Client: A phenylalanine sits in a loop of my target, a DUF1801 domain-containing protein, beside a helix rich in glutamates. What does that site want from a nanobody?

The target sequence is: MKTDLVEIFQTIRASIQPYAAMGYTVHENSETGYDLYSEKNIELDGKKITERFFTGVYINGSEVEVKINTSEFTSKNEQLVDFGGDTAGLKITTLDDNKLKEVETLIEIIHTNFKEKQWI

The starting nanobody is: QVQLQESGGGLVQPGGSLRLSCAASGFTVSDYAMSWVRQAPGEGREWVSSITPGSGIMFYAKSVKGRFTIARDNVKNTLYLLMDSLKSDDTAVYYCAKLDVKPGGTTISWGQGTQVTVSS

Predicted starting complex, target first:
Amino acid sequence: MKTDLVEIFQTIRASIQPYAAMGYTVHENSETGYDLYSEKNIELDGKKITERFFTGVYINGSEVEVKINTSEFTSKNEQLVDFGGDTAGLKITTLDDNKLKEVETLIEIIHTNFKEKQWI
Amino acid sequence: QVQLQESGGGLVQPGGSLRLSCAASGFTVSDYAMSWVRQAPGEGREWVSSITPGSGIMFYAKSVKGRFTIARDNVKNTLYLLMDSLKSDDTAVYYCAKLDVKPGGTTISWGQGTQVTVSS
Repeated sequence: MKTDLVEIFQTIRASIQPYAAMGYTVHENSETGYDLYSEKNIELDGKKITERFFTGVYINGSEVEVKINTSEFTSKNEQLVDFGGDTAGLKITTLDDNKLKEVETLIEIIHTNFKEKQWI
Repeated sequence: QVQLQESGGGLVQPGGSLRLSCAASGFTVSDYAMSWVRQAPGEGREWVSSITPGSGIMFYAKSVKGRFTIARDNVKNTLYLLMDSLKSDDTAVYYCAKLDVKPGGTTISWGQGTQVTVSS
């Protein structure tokens, strides 16, 4: 079980990094944050949209935050923390194998949604 | 050997309800991400709903939110999709999927599918 914030952050970052090879663009890449965006241009209701957040992991205060884009999930999801701006996710202070599997699953679900929407 | 057996499909009128079942063997359903995916005639596969391993965070496509409920029964080792307020657009073959999530390399095991037909 990991309890060090830097170790937790780096472990989850390692689970996100392989997705960069799947067409996502790194926006933050620092000791306290790593995130990926889709930059495929789309047109929606006459507006050109040039980027969308995919996922990210961040150290914020005394916890690690994993954020995912939930814009295409119209249900309330009380099992996730609401981070605003169509983002939700998890706040993590300890990391075991089961929690890591849960994080990796969340990211894969969002990736599948991005593929279906042709956002990636 | 992983096996997934769907059942519970059929013909139903608009506004009707069905419960799909996916009996699993060769693995424990709560240890993996499980999904329902549907395919309408002449269309690609469309993700419908997922449940995460362990804690069971539930996700739904916008098109089915509020009408469909994913559930699992760990005693029977079975995944369910409870479908209410069915519409003609829900006509499809519904597949159960087991996701062995690995960052950048997820492996999916599929069931054979069960037909749902919504017609007046």

Consultant: Every contact and verdict here reflects a computed structure, not a laboratory measurement. Numbering is sequential along each chain and follows no antibody scheme. At the start, the binder's second binding loop, CDR2, lies between the target's Phe73 loop and the helix carrying Glu102, Thr105 and Ile109. CDR3 meets target Glu104 and Glu108. Each mutant is built on the working design, the best so far, and compared with it.

Client: What happens with Thr52 to Tyr and Pro53 to Leu?

Consultant: Both original CDR2 residues rest against target Thr105. The mutant ranks far lower, and no reliable binding arrangement emerges. Larger side chains may not fit so near the helix, though neither substitution can be blamed alone.

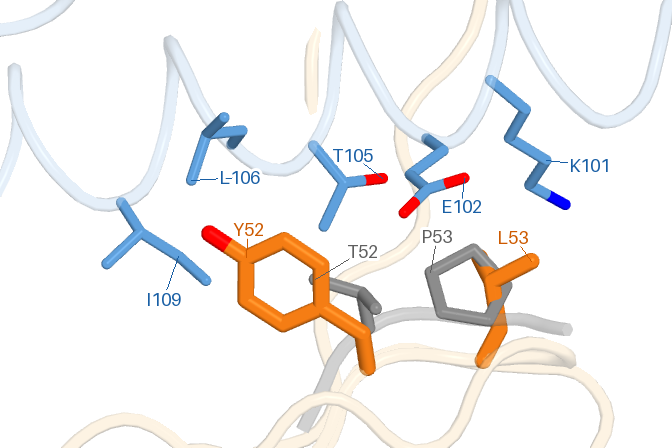
Thr52 to Tyr and Pro53 to Leu near target Thr105, with old side chains gray, new ones orange and target residues blue. Dashes in these pictures mark polar contacts in a single prediction; some don't hold up in repeat predictions, and the text doesn't count them.

Client: And Ala33 to Val with Met58 to Ile?

Consultant: Ala33 in CDR1 touches target Thr105, while Met58 in CDR2 only grazes target Asn77. The pair is predicted to be harmful. Val33 meets target Ile109 instead, and Ile58 forms backbone hydrogen bonds with target Lys76 and Gln79. However, binder Ser50, Pro53 and Ser55 lose contacts with the helix, suggesting that CDR2 shifts unfavorably.

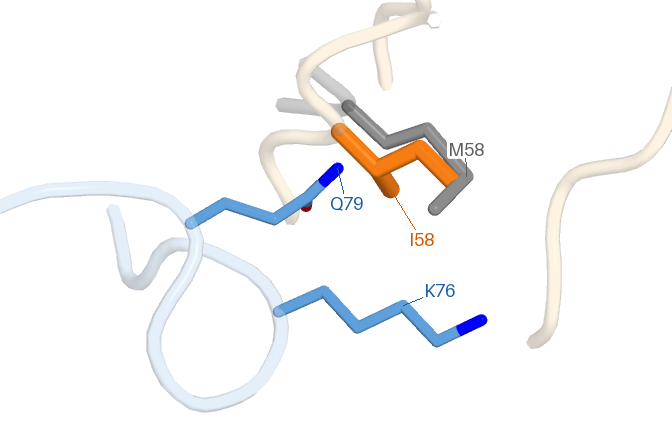
Met58 to Ile beside target Lys76 and Gln79.

Client: How about Phe59 to Tyr plus Pro103 to Phe?

Consultant: Phe59 in CDR2 nestles among target Ile68, Phe73, Leu80, Leu106 and Ile109. Pro103 in CDR3 touches target Ser15, Pro18 and Glu104. This mutant ranks far lower and cannot be placed with confidence. Burying a hydroxyl in that hydrophobic pocket could be costly, but so could replacing the rigid proline.

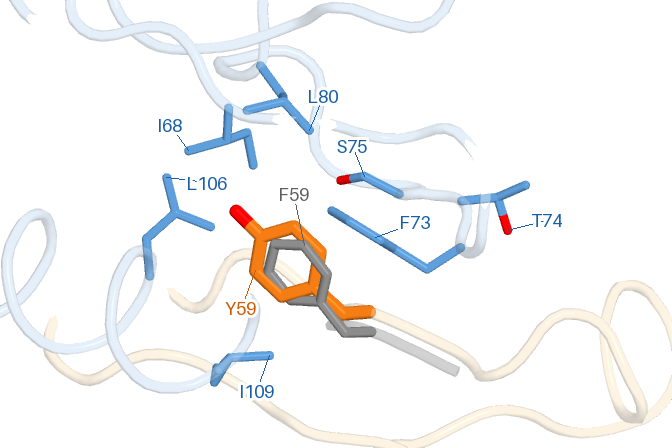
Phe59 to Tyr among target Ile68, Phe73, Leu80, Leu106 and Ile109.

Client: What does Thr52 to Asn do alone?

Consultant: Thr52 lies against target Thr105, and this substitution is predicted to be very harmful, leaving no dependable model of the complex. Asparagine is similar in size but more polar and lacks threonine's branching near the backbone, so shape and nonpolar surface probably matter here.

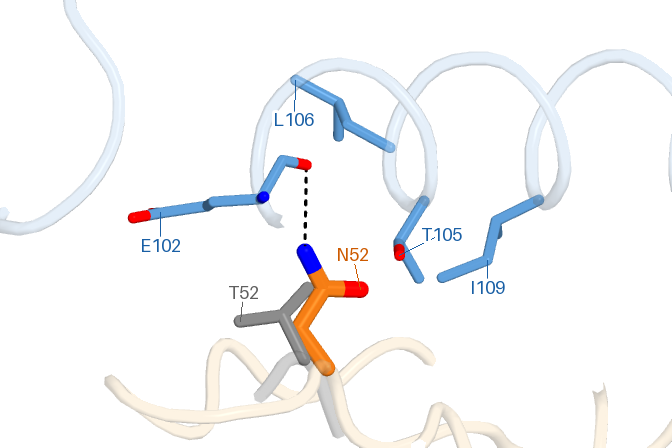
Thr52 to Asn near target Glu102, Thr105, Leu106 and Ile109.

Client: What about Ile57 to Ser?

Consultant: Ile57 in CDR2 spans target Asn77, Gln79, Leu80, Glu102 and Leu106. With serine, the design ranks far lower. Of those partners, Ser57 keeps only Glu102, with a hydrogen bond, and binder Phe59 loses target Ile68 and Ile109. A small polar group apparently cannot replace the hydrophobic bulk between loop and helix.

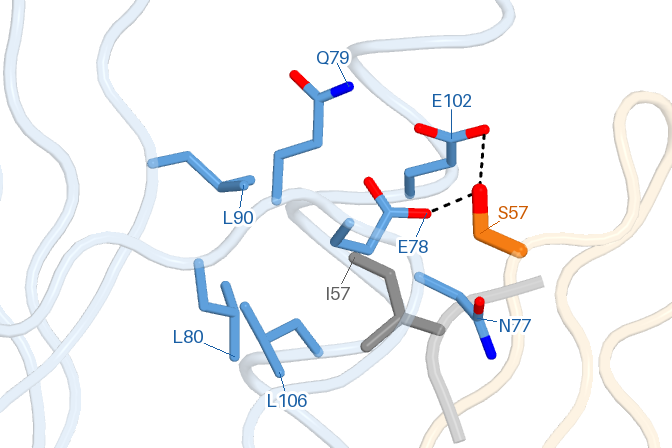
Ile57 to Ser amid target Asn77, Gln79, Leu80, Glu102 and Leu106.

Client: Suppose we take Pro53 to Leu with Ser55 to Asn?

Consultant: In CDR2, Pro53 touches target Thr105 and Ser55 hydrogen-bonds to target Glu102. The combination ranks lower. Leu53 contacts target Lys101 and Glu102, while Asn55 merely brushes target Asn77 and Gln79. Losing the hydrogen bond or the proline's stiffness may outweigh the new packing.

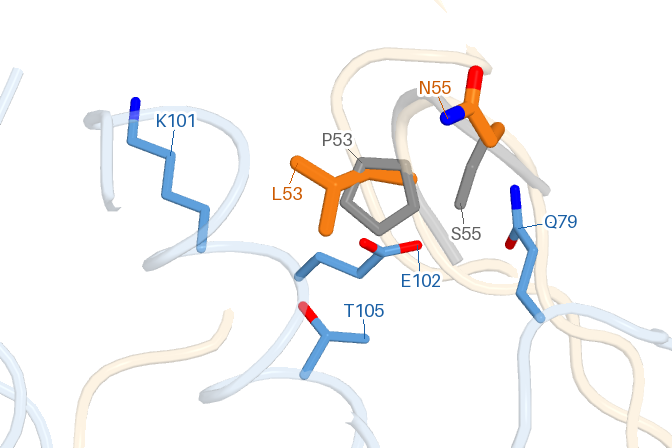
Pro53 to Leu and Ser55 to Asn with target Gln79, Lys101, Glu102 and Thr105.

Client: And Leu99 to Trp?

Consultant: Leu99 in CDR3 has no consistent contact with the target. The substitution is predicted to be helpful, and this mutant replaces the starting sequence as the working design. Trp99 lies across target Glu108, Ile109 and Thr112. Its broad ring probably covers helix surface that leucine cannot reach.

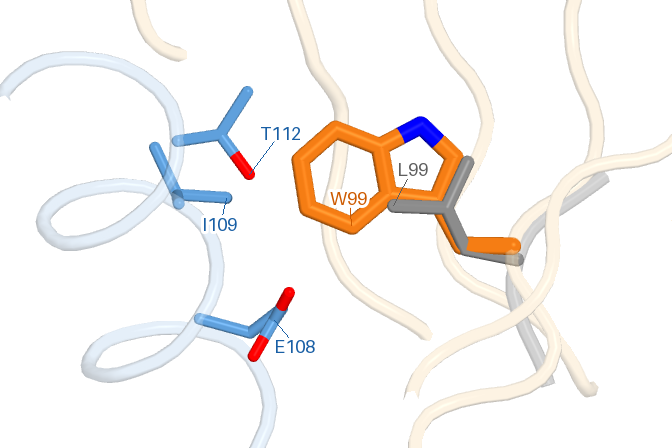
Leu99 to Trp beside target Glu108, Ile109 and Thr112.

Client: What does Met58 to Ile do by itself?

Consultant: In the working design, Met58's backbone hydrogen-bonds to target Asn77 and Gln79. The mutant ranks lower. Ile58 makes no lasting contact, and binder Gly56 loses its backbone bond to target Gln79. Isoleucine may change how this stretch of backbone sits, which would matter even without side-chain contacts.

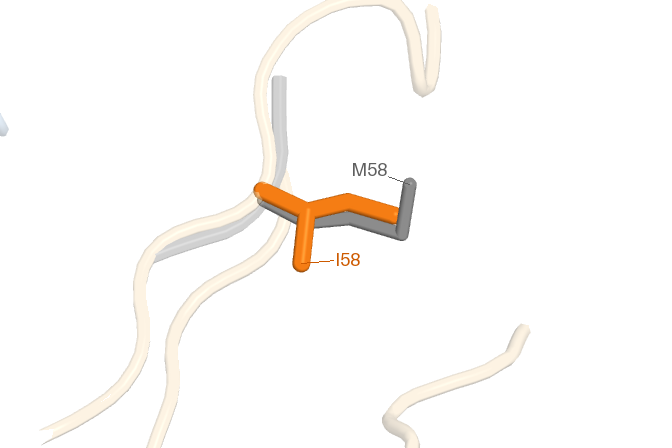
Met58 to Ile, with the old binder laid onto the new pose and no target residue near enough to draw.

Client: How does Asp31 to Leu fare?

Consultant: Asp31 in CDR1 makes a backbone hydrogen bond to target Lys101. Leucine here is predicted to be very harmful. It hardly reaches that lysine, and binder Phe59 loses target Ile109. Aspartate's negative charge plausibly helps hold the loop near the positive lysine.

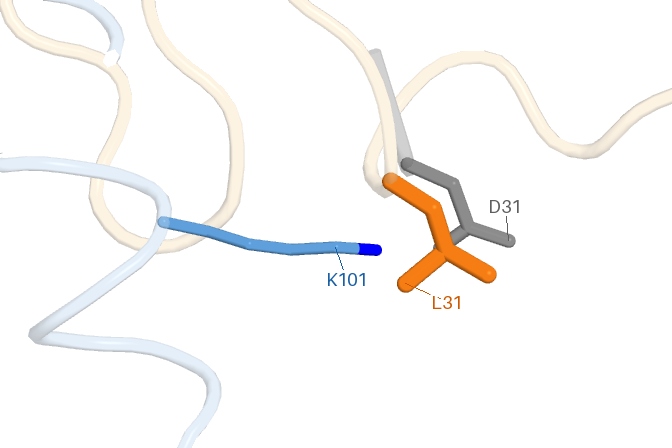
Asp31 to Leu near target Lys101.

Client: What about Gly54 to Phe?

Consultant: Gly54 in CDR2 has no regular partner on the target. This mutant ranks higher and becomes the working design, keeping Trp99. Phe54 settles against target Asn98 and Lys101, although binder Pro53 loses its contact with that lysine. The ring likely covers the lysine's hydrocarbon stem, a nonpolar surface on a charged residue.

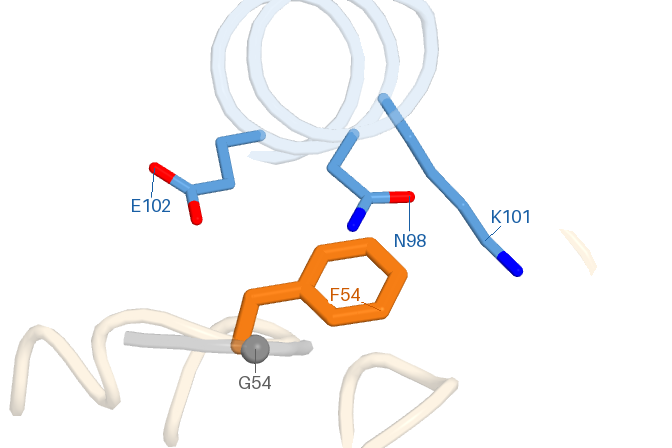
Gly54 to Phe beside target Asn98, Lys101 and Glu102.

Client: And Ser55 to Glu together with Gly104 to Pro?

Consultant: Ser55 hydrogen-bonds to target Glu102, and Gly104 in CDR3 skims target Pro18, Tyr19 and Met22. The pair is predicted to be helpful, so both join the working design. Pro104 now packs against those three residues, and binder Gly105 gains a backbone bond to target Glu108 as binder Thr106 loses its hydrogen bond there. Glu55 touches target Glu102, bringing like charges together. Proline's packing and rigidity may outweigh that repulsion, but the two substitutions' effects are not separated.

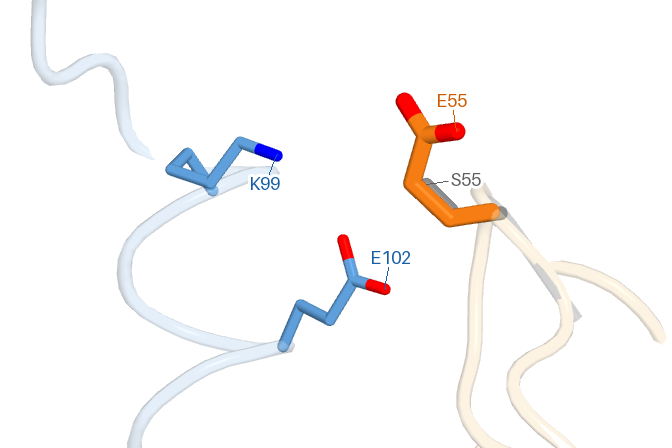
Ser55 to Glu near target Lys99 and Glu102.

Client: What happens with Val101 to Lys?

Consultant: Val101 in CDR3 sits against target Glu104 and Glu108. The mutant ranks far lower. Despite those nearby acids, the new lysine finds no stable partner, and binder Asp31, Trp99 and Pro103 lose contacts. The spot seems to suit compact packing more than a long, flexible side chain of opposite charge.

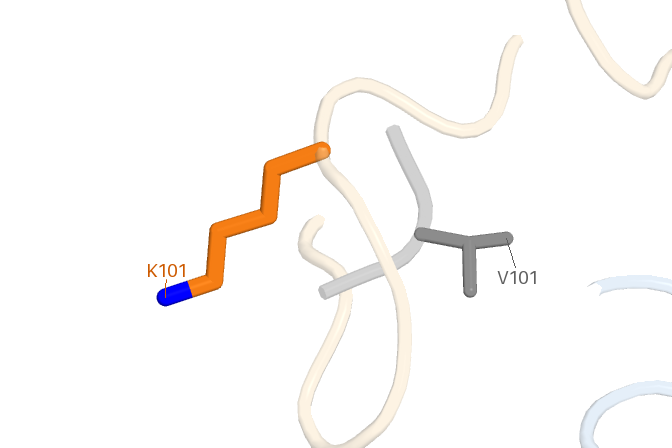
Val101 to Lys, with the old binder overlaid on the new pose and no target residue close enough to show.

Client: How about Phe54 to Val with Pro103 to Arg?

Consultant: Phe54 contacts target Asn98 and Lys101, while Pro103 now contacts target Tyr19 and Glu104. Together the substitutions are predicted to be very harmful. Val54 retains only Asn98. Arg103 touches target Ser15 and forms a salt bridge with Glu104, but leaves Tyr19. The charge pair apparently cannot make up for lost packing or loop rigidity.

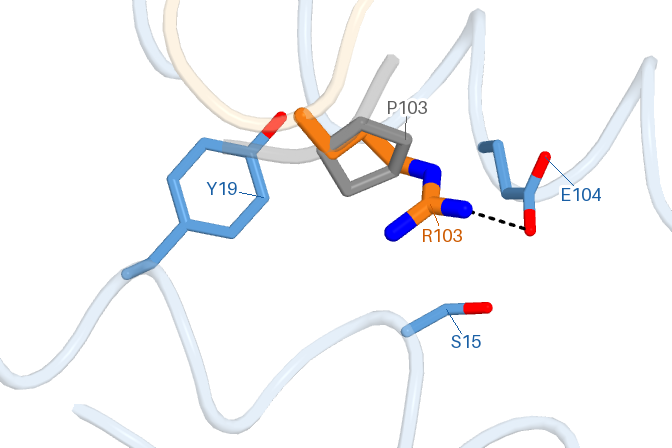
Pro103 to Arg with target Ser15, Tyr19 and Glu104.

Client: And Phe54 to Val with Pro103 to Phe?

Consultant: Again Phe54 starts on target Asn98 and Lys101, and Pro103 on target Tyr19 and Glu104. This version also ranks far lower. Val54 keeps just Asn98, Phe103 keeps just Tyr19, and binder Thr52 loses a hydrogen bond to target Glu102. Both mutants remove the ring at 54 and the proline at 103, so either loss could be responsible.

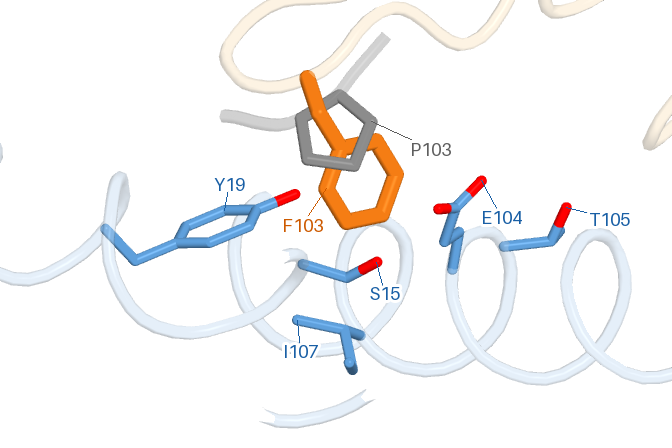
Pro103 to Phe near target Ser15, Tyr19 and Glu104.

Client: What of Tyr32 to His plus Glu55 to Gly?

Consultant: Tyr32 in CDR1 grazes target Lys101, and Glu55 rests on target Glu102. The result ranks far lower. The binder adopts a different orientation, with His32 faintly touching target Ala14 and Gly55 faintly touching target Glu104. Glycine may loosen CDR2, though the histidine could also contribute.

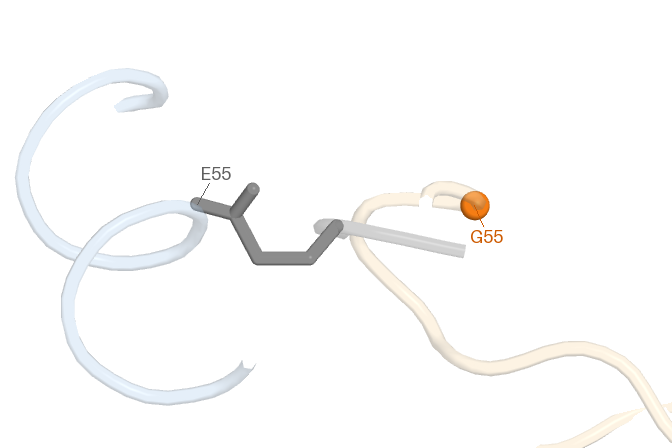
Glu55 to Gly, with the old binder superimposed on the new pose and no target residue within drawing range.

Client: What do Gly56 to Asp and Lys102 to Pro do?

Consultant: Gly56 in CDR2 bonds through its backbone to target Gln79, while Lys102 in CDR3 has no persistent contact. The pair is predicted to be very harmful. Asp56 keeps the bond and Pro102 still has no partner, so their own contacts don't explain the drop. Binder Asp31, Ser50 and Val101 lose contacts, perhaps because the loops change shape.

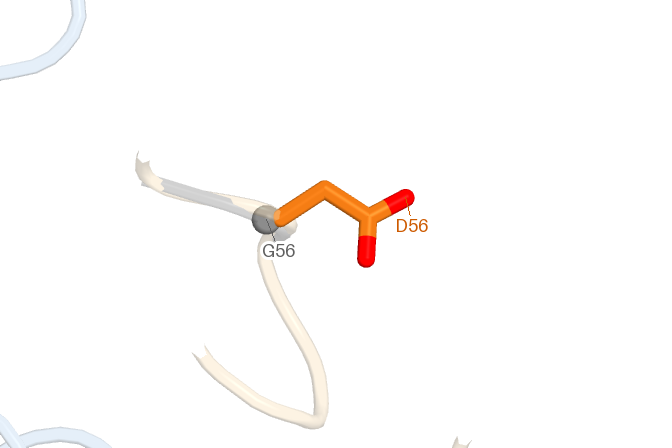
Gly56 to Asp, with no target residue near enough to appear.

Client: And Thr52 to Ile with Phe54 to Leu?

Consultant: Thr52 touches target Glu102 and Thr105, hydrogen-bonding to the former, and Phe54 covers target Asn98 and Lys101. This mutant ranks lower. Ile52 adds target Leu106 but cannot make the hydrogen bond, Leu54 gives up Lys101, and binder Phe59 loses target Ile109. The missing hydroxyl, the missing ring or both may account for it.

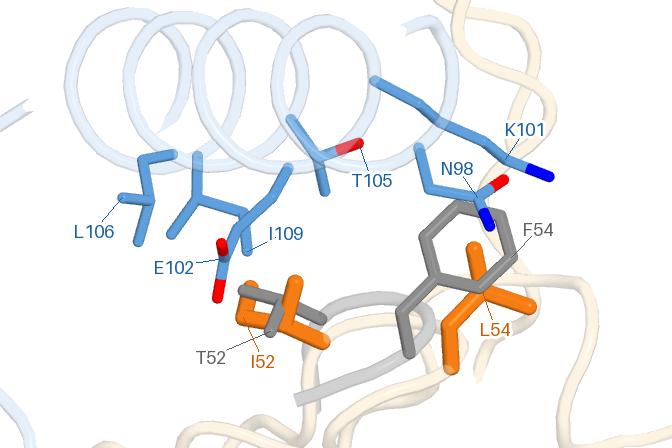
Thr52 to Ile and Phe54 to Leu with target Asn98, Lys101, Glu102, Thr105 and Leu106.

Client: Which design comes out best overall?

Consultant: The one carrying Gly54 to Phe, Ser55 to Glu, Leu99 to Trp and Gly104 to Pro. It ranks far higher than the start, and its interface is predicted with confidence.

Its sequence is: QVQLQESGGGLVQPGGSLRLSCAASGFTVSDYAMSWVRQAPGEGREWVSSITPFEGIMFYAKSVKGRFTIARDNVKNTLYLLMDSLKSDDTAVYYCAKWDVKPPGTTISWGQGTQVTVSS

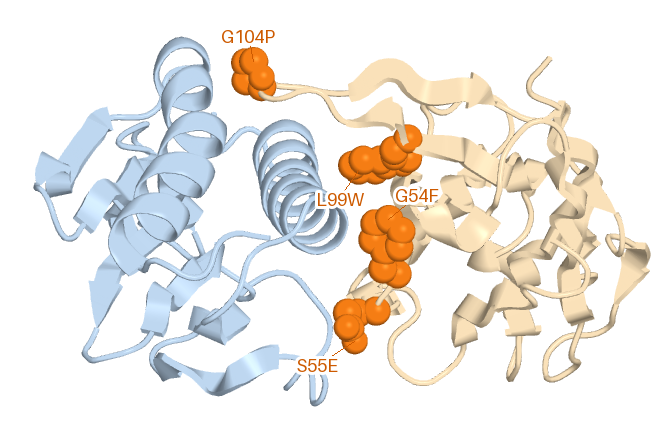
The final complex, with the target pale blue, the binder pale orange and side chains that differ from the start as orange spheres.

Client: So what does this target want from a binder?

Consultant: The predictions favor a hydrophobic center, with binder Ile57 and Phe59 between the target's Phe73 loop and the helix carrying Leu106 and Ile109. Around it they favor aromatic rings: binder Phe54 on target Asn98 and Lys101, and binder Trp99 on target Glu108, Ile109 and Thr112.

They also favor keeping the binder's compact Thr52 and Val101, along with Asp31 and Met58, whose backbones form hydrogen bonds. Binder prolines at 103 and 104 appear to suit the patch around target Tyr19, though the evidence for them, as for Pro53, Glu55 and Phe59, comes from paired substitutions.

The predictions argue against a small polar residue at 57, isoleucine at 58, and enlarging 52 and 53 together. Nor do they reward simply answering the target's glutamates with positive charge at binder 101 or 103. Expected binding improves where packing is added around the edges and the center stays in place.